# Designing a minibinder against a Bradyrhizobium hydrolase

The target was an alpha/beta hydrolase from an unclassified Bradyrhizobium. Its site was a beta strand flanked by helices and loops, and the first strand of a 78-residue minibinder paired with it.

Target sequence: MLSLELCGRHPDLASGLIMIDSIVLPPSHLREAPAIRQLVEGISGPNYLATSRANAWEIGCDYDDPARRKAIFDAYIRPPCEATPQYVAVSAFVNALSHDPEPAAATCRLPMAYISADVPMVNMARDLDRLQQLCPQLVVAKTMLAGHFNTIEVADQVNAMIERFLAVGMRPRAP

Starting binder: MGFGVVLFYNKKKNRIIPQGPFPFSEKIAEFLKLPSGIKVIPIPPPPEIVDFSKLSDEELKEFIKKHFPAFDEDDDDS

Predicted complex (target, then binder):
């Protein structure tokens, strides 16, 4: 579900937002990439599960060692990936690539943080610059040496960033 | 691609509600180890996909009340 739409229309739902490597603005480089076209075709067809598993493997990283990457994938990433109904995954992915979140972002006034992965798989730096123009209160952070599943891969970094934001980043910013 | 999650923080209730692709958002909650007694309450997905941009403000309030009760629940320490 689109968090900016919810908070723009119902700002009393939360005191703040922390986005973790989520698609927030339509990433132009993703829409035009041949690999993304192949991914959309694959998850829309009979090879859904194999396509979804391969994608989830590819976007995760573990610079420590390959055995840890596999252990994390098998324990925490592959099971929820395989449990997701195809129509849910297709609808969510296509919507994220085509939805225009800027009207909602322009109205959201909550304290906000974005914690990106070390690899720009979801958003490029200019996409985050645009989000910060719409939401000048936005605090941006990036985990070091981790892939898309940074909440699992480098949980200590993510938890520390969340704690810091909650402690000192929740204050309103002057316009 | 896109397995990101958004954390909704409620300061008064001292809660974080992760929202994202289910059941991945539920697995992420296992890794959120925050101090000061902050509760992490993952929410299950709704039974159907809804385009929130097509809902009136009243319809959206009813949808949230029906499917995301963690946003409206009283403080219930467990």
């Amino acid at each position: 579900m689109l968090s900016l739409e919810l908070c723009g229309r119902h700002p009393d739902l939360a005191s703040g937002l922390i986005m973790i490597d989520s698609i927030v603005l339509p990433p132009s480089h993703l829409r035009e990439a041949p690999a993304i076209r192949q991914l959309v075709e694959g998850i829309s067809g009979p090879n859904y599960l194999a396509t979804s598993r391969a994608n989830a493997w590819e976007i995760g990283c573990d610079y420590d060692d390959p055995a840890r990457r596999k252990a994390i994938f098998d324990a925490y990433i592959r099971p929820p990936c395989e449990a997701t109904p195809q129509y849910v995954a297709v609808s969510a992915f296509v919507n994220a690539l085509s939805h225009d979140p800027e009207p909602a972002a322009a109205t959201c006034r909550l304290p906000m943080a974005y914690i990106s992965a070390d690899v720009p798989m979801v958003n490029m730096a200019r996409d985050l610059d645009r989000l910060q123009q719409l939401c000048p209160q936005l605090v941006v952070a990036k985990t070091m040496l981790a892939g898309h599943f940074n909440t699992i891969e480098v949980a200590d970094q993510v938890n520390a960033m969340i704690e810091r934001f909650l402690a000192v980043g929740m204050r309103p910013r002057a316009p | 691609m896109g397995f990101g999650v958004v954390l909704f923080y409620n300061k008064k209730k001292n809660r974080i509600i992760p929202q994202g692709p289910f059941p991945f958002s539920e697995k992420i909650a296992e890794f959120l180890k925050l101090p000061s007694g902050i509760k992490v309450i993952p929410i299950p997905p709704p039974p159907e996909i809804v385009d929130f941009s097509k809902l009136s403000d009243e319809e959206l309030k009813e949808f949230i009340k029906k499917h995301f009760p963690a946003f409206d629940e009283d403080d219930d320490d467990s």

All structures and effects described here were computed, and none was measured experimentally. Each round altered the template, the best design so far, and substitutions were carried forward only where stated. Substituted positions belong to the binder, and their contact partners to the target.

## 1. Positions 47 and 55

P to V at position 47 accompanied L to W at 55, both in loops. P47 had grazed target Y87, and the L55 backbone had hydrogen-bonded to R9. Predicted affinity was essentially unchanged. V47 remained peripheral and W55 kept the backbone bond, which probably needed no particular side chain.

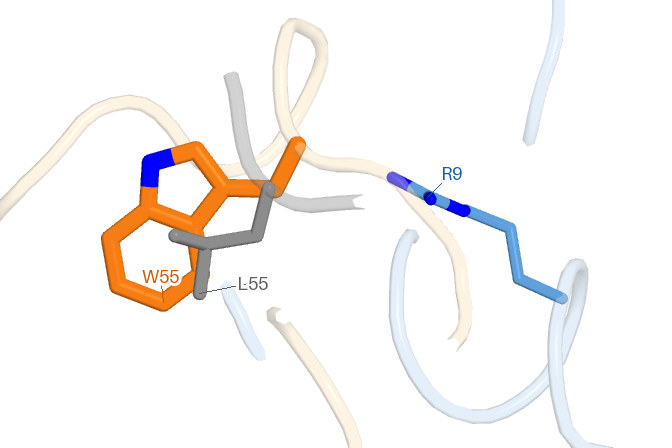
L to W at 55 beside target R9, with the old side chain gray, the new orange and target residues blue. Here and below, any dashes link polar atoms that lie close in one sampled model; a bond that most other predictions lack is treated as absent in the text.

## 2. Positions 9 and 22

Y to R at strand position 9 came with F to L at loop position 22. Y9 had paired with target S15 and G16 and rested against L166 and M170; the F22 backbone had bonded to T84. Predicted affinity decreased. R9 held only S15, and L22 made no stable contact. Lost hydrophobic packing plausibly contributed.

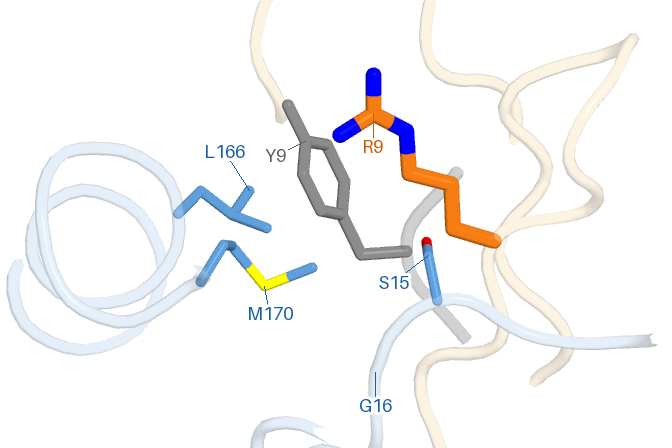
Y to R at 9, with target S15, G16, L166 and M170.

## 3. Positions 6, 23 and 31

This round combined V to D at strand position 6, P to N at loop position 23 and F to K at helix position 31. V6 had touched target S3 and M19; P23, P80 and A83; and F31, Y76, I152 and A155.

The combination was expected to enhance affinity and became the template. D6 added hydrogen bonds to target S3, S22 and the I20 backbone, while N23 retained P80 and K31 preserved its predecessor's contacts. Aspartate likely suited the serine hydroxyls, although its contribution was not isolated.

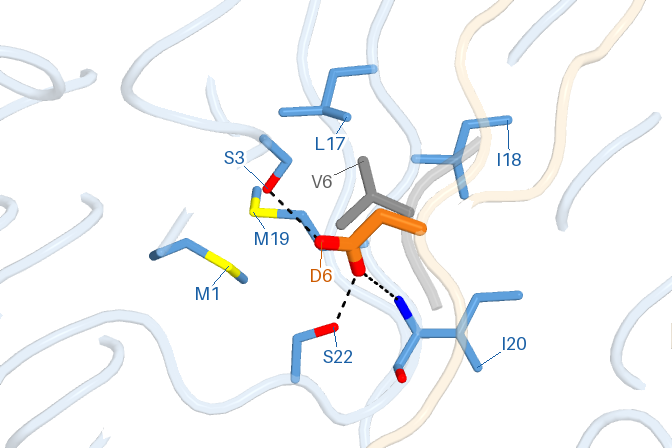
V to D at 6, with target S3, I20 and S22.

## 4. Positions 22 and 23

F to V at position 22 joined N to V at 23. In this template, F22 lay against target T84, A89 and F93, and N23 against P80. The pair was predicted to be damaging. V23 kept P80, but V22 reached only T84, suggesting that valine was a poor substitute for the large ring.

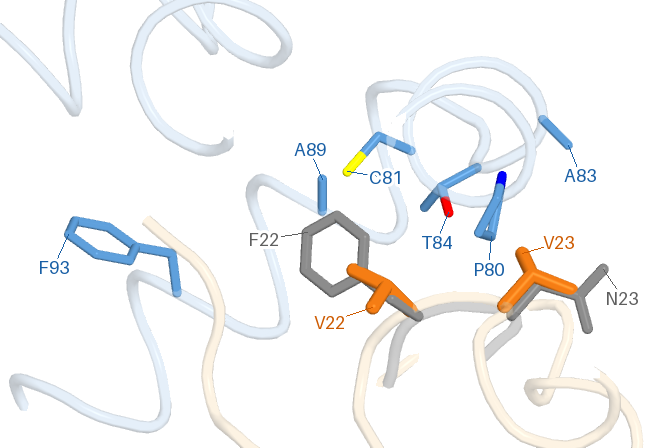
F to V at 22 and N to V at 23, near target P80, T84, A89 and F93.

## 5. Positions 10, 24 and 27

N to G at strand position 10 accompanied F to I at 24 and K to Q at 27 in the first helix. N10 had brushed target L13 and S15; F24 had contacted I77, P80, C81 and F149; and K27 had engaged A75, Y76 and P80.

Predicted affinity decreased sharply. I24 exchanged C81 for I152, and Q27 retained only Y76. Poorer helix packing and a more flexible strand may both have mattered.

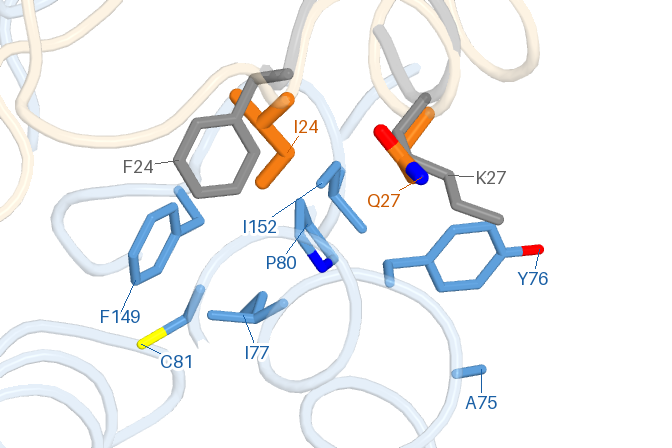
F to I at 24 and K to Q at 27, near target Y76, P80, C81 and F149.

## 6. Positions 5 and 22

V to Y at strand position 5 was paired with F to H at 22. V5 had skimmed target I18 and I20, while F22 met T84, A89 and F93. These substitutions were expected to reduce affinity. Y5 paired with the I20 backbone, but H22 kept only T84. Its smaller, more polar ring perhaps suited this surface less.

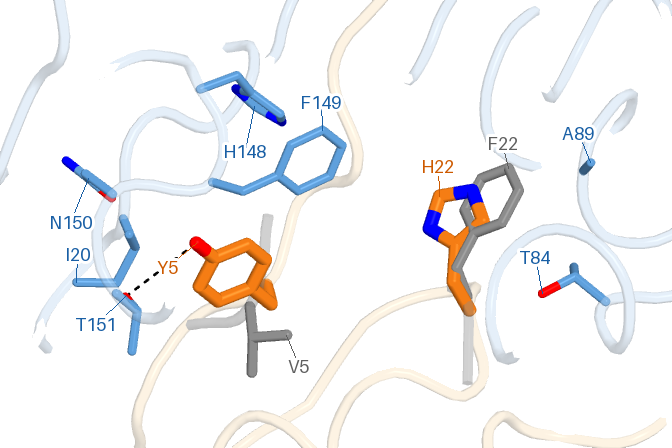
V to Y at 5 and F to H at 22, with target I20, T84 and A89.

## 7. Positions 2 and 9

G to K at loop position 2 came with Y to T at 9. G2 had lain loosely near target I23 and H148, and Y9 against L166 and M170. The pair was predicted to be very damaging. K2 found no lasting partner, while T9 kept the strand pairing and hydrophobic neighbours. Some packing disappeared elsewhere, but the contacts did not explain so large an effect.

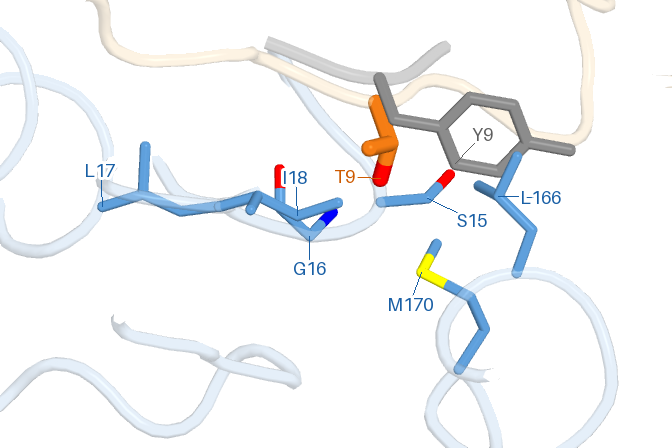
Y to T at 9, with target G16, L166 and M170.

## 8. Positions 49 and 72

I to K at loop position 49 accompanied D to F at 72 in the third helix. I49 had contacted target S91, A92 and N95; D72 had scarcely reached L13. Predicted affinity increased, and both substitutions entered the template. K49 retained only S91, whereas F72 settled against L13. Covering that leucine with a nonpolar ring was a plausible, though unisolated, benefit.

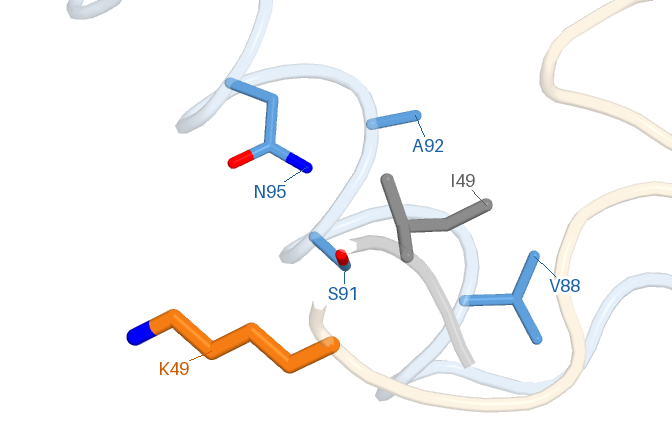
I to K at 49, beside target S91, A92 and N95.

## 9. Positions 24 and 55

F to V at position 24 joined L to E at 55. F24 had sat among target I77, P80, C81 and F149, and the L55 backbone had bonded to R9. Predicted affinity decreased. E55 preserved that bond, but V24 touched only P80, probably being too short to span the patch.

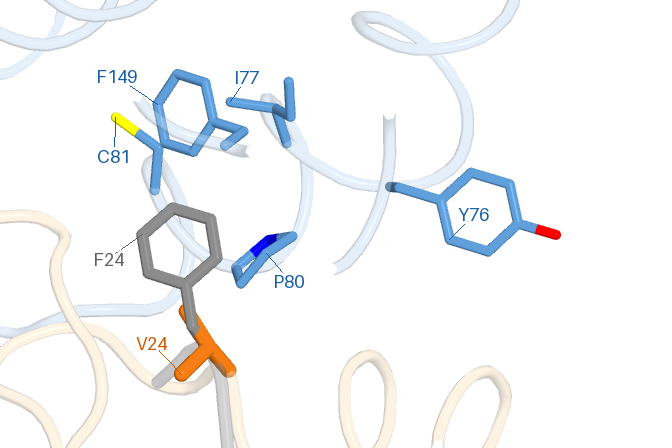
F to V at 24, with target I77, P80, C81 and F149.

## 10. Positions 48 and 51

E to Q at position 48 and D to V at 51 altered a loop. E48 had grazed target Y87 and S91, and D51 had grazed N95 and H99. The pair was predicted to be tolerated. Both replacements stayed at the fringe, where charge apparently mattered little.

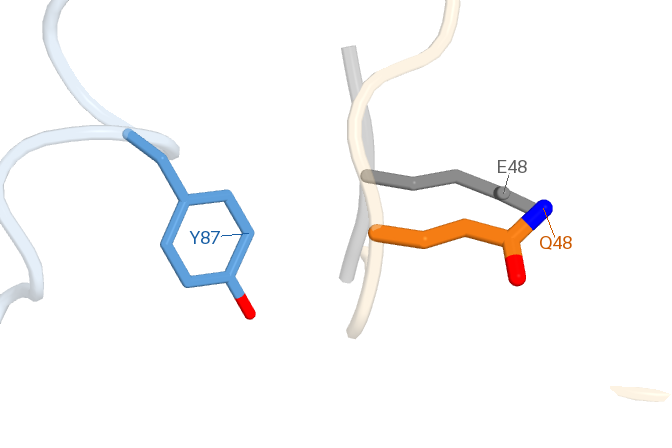
E to Q at 48, beside target Y87.

## 11. Positions 1, 6 and 7

The substitutions were M to Q at position 1, D to L at 6 and L to Y at 7. Binder M1 had touched target I23, I36, L39 and F93. On the strand, D6 had bonded to S3 and S22, and L7 had nestled against I18, I20 and I162.

The set was expected to reduce affinity greatly. The binder could no longer be placed reliably, leaving no new contacts to interpret. Lost serine bonds or crowding at position 7 were possible causes.

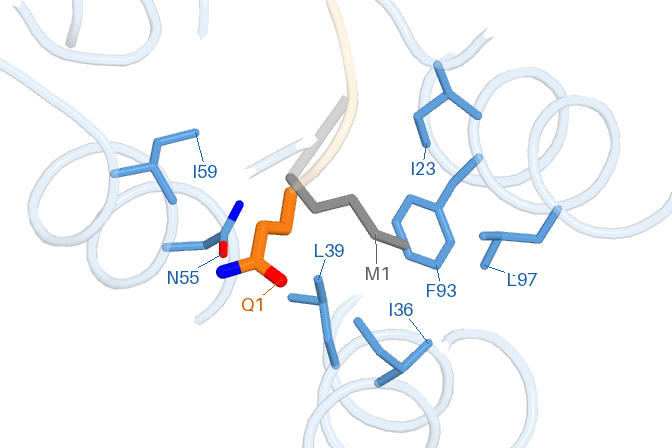
M to Q at 1, with target I23, I36, L39 and F93.

## 12. Positions 24 and 57

F to V at position 24 came with D to A at 57 in the second helix. F24 had covered the patch around target P80, and D57 had formed a salt bridge with R9. This was predicted to be damaging. V24 again held only P80, and A57 lost the bridge. The repeated result pointed to position 24, without excluding a cost at 57.

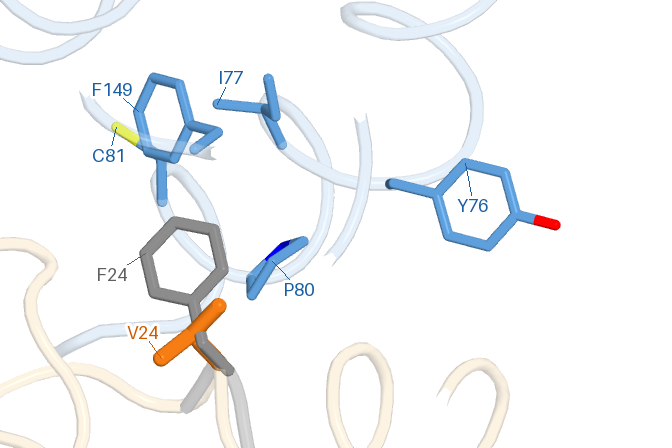
F to V at 24, amid target I77, P80, C81 and F149.

## 13. Positions 6, 52 and 61

D to F at position 6 accompanied F to I at loop position 52 and K to T at helix position 61. D6 had bonded to target S3 and S22, F52 had leaned on L2 and E5, and K61 on H10. Predicted affinity decreased. I52 and T61 kept those partners, while F6 touched the serines without hydrogen bonding. Extra packing seemingly could not replace the polar match.

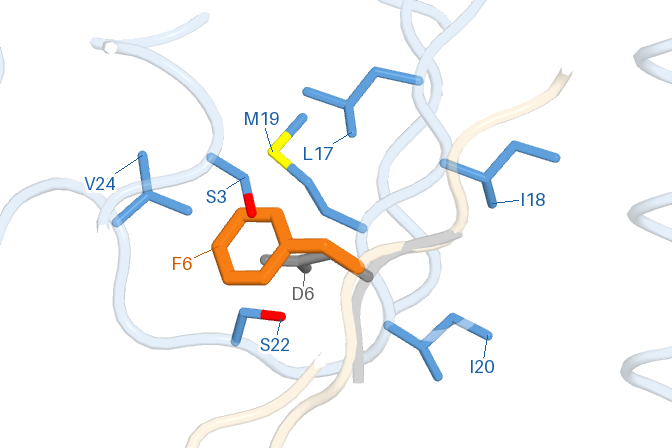
D to F at 6, with target S3, L17, M19 and S22.

## 14. Positions 22 and 23

F to Y at position 22 joined N to K at 23. F22 had contacted target T84, A89 and F93, and N23 had engaged P80 and T84. Predicted affinity held about steady. Y22 kept only T84, and K23 made glancing contacts. Valine and histidine had also kept only T84, so ring size may have mattered in ways the contacts missed.

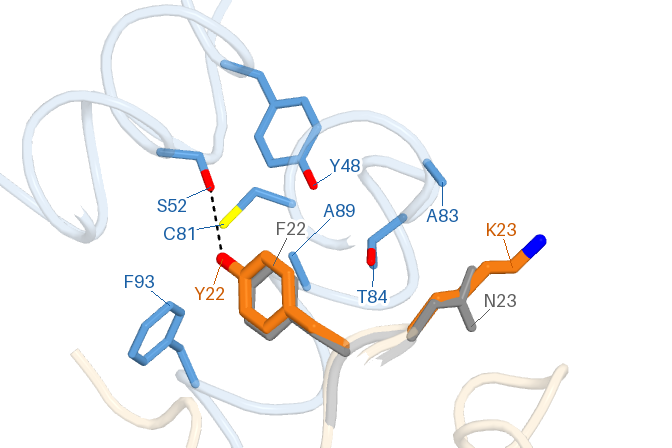
F to Y at 22 and N to K at 23, near target A83, T84 and F93.

## 15. Positions 2 and 23

G to W at position 2 came with N to T at 23. G2 had brushed target I23, F93 and H148; N23 had met P80 and T84. The pair was expected to reduce affinity. T23 stayed on P80, and W2 reached I36, L39 and F93, while binder F22 lost F93. As with lysine, replacing glycine may have restricted the loop.

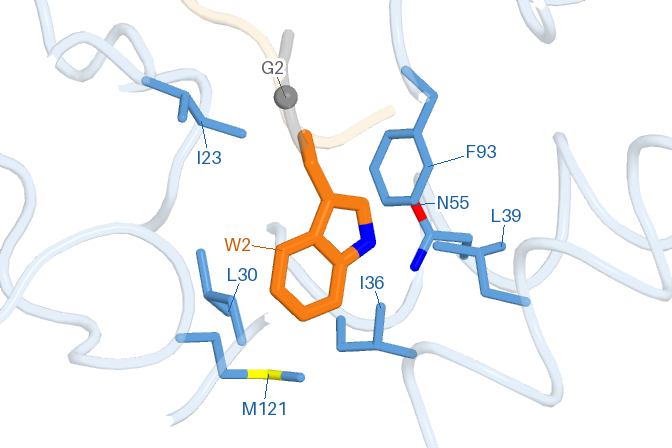
G to W at 2, with target I36, L39 and F93.

## 16. Positions 18 and 56

P to V at position 18 in the second strand accompanied S to R at loop position 56. P18 had lacked a stable partner, and the S56 backbone had bonded to target R9.

The pair was predicted to be advantageous and was carried forward. Neither position changed its contacts, although binder V5 gained target T151 and binder E48 gained target Y87. The cause remained unclear; removing proline may have regularized the strand.

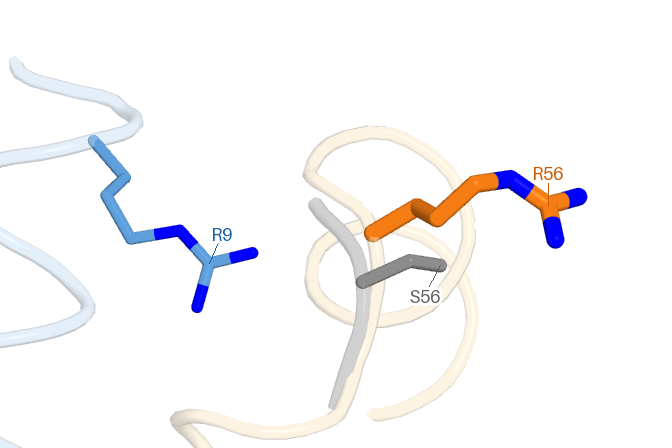
S to R at 56, beside target R9.

## 17. Positions 1 and 3

M to I at position 1 joined F to Y at 3. Binder M1 now had no persistent contact, while F3 lay against target I23, A92, F93 and A96. Predicted affinity decreased. I1 took up contacts including I23 and F93, and Y3 shifted to A56, I59, H148 and F149. The added hydroxyl or competition from I1 may have displaced the ring.

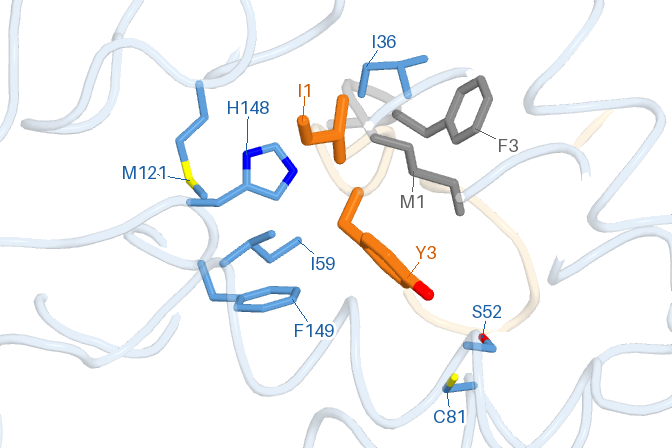
M to I at 1 and F to Y at 3, with target I36, I59, H148 and F149.

## 18. Positions 34, 38 and 48

The loop substitutions were L to F at position 34, I to E at 38 and E to Y at 48. L34 had contacted target I162, I38 had grazed L166, and E48 had touched Y87 and S91. They were predicted to be tolerated. F34 added N159, while E38 and Y48 made only light contact. Small gains and losses possibly cancelled.

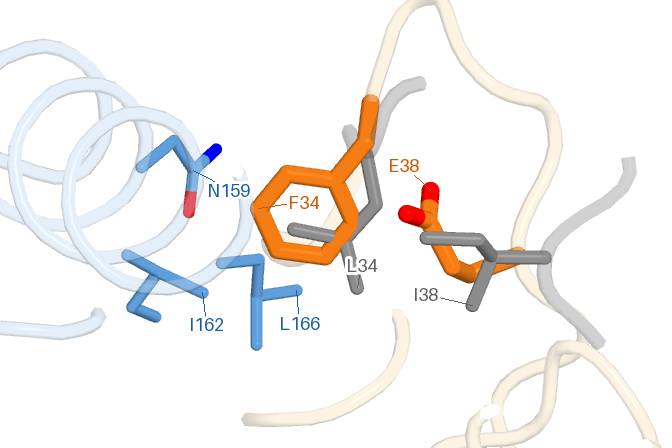
L to F at 34 and I to E at 38, near target N159, I162 and L166.

## What the predictions favored

The best design came from round 16 and also carried the substitutions of rounds 3 and 8. Its predicted affinity was far above the starting binder's, and its interface was modelled with confidence.

Final binder: MGFGVDLFYNKKKNRIIVQGPFNFSEKIAEKLKLPSGIKVIPIPPPPEKVDFSKLRDEELKEFIKKHFPAFFEDDDDS

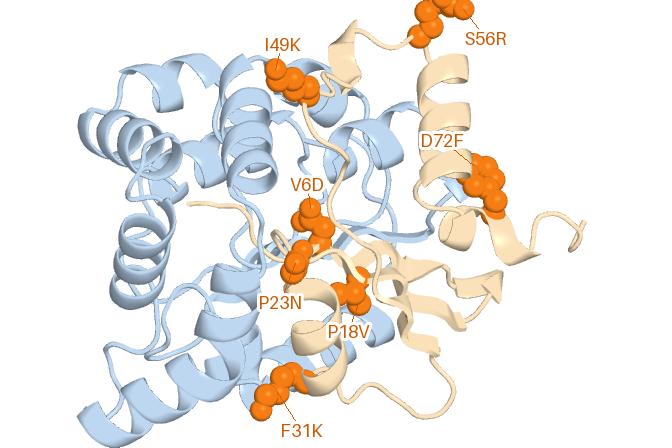
The final complex, with the target pale blue, the binder pale orange and side chains differing from the start as orange spheres.

The predictions favored a binder strand paired with target S15 to I20, with aspartate at position 6 facing the serines and L7, F8 and Y9 covering hydrophobic neighbours. They also favored phenylalanine at 24, a large aromatic ring at 22, and glycine and phenylalanine at 2 and 3. Binder D57 opposite target R9 and binder F72 against target L13 completed the preferred arrangement, while positions 47, 48, 51 and 55 appeared permissive.

The substitutions to avoid were hydrophobic residues at 6, smaller side chains at 22 or 24, bulk at 2 and replacement of Y9. Because every round combined substitutions, these individual preferences remained inferences.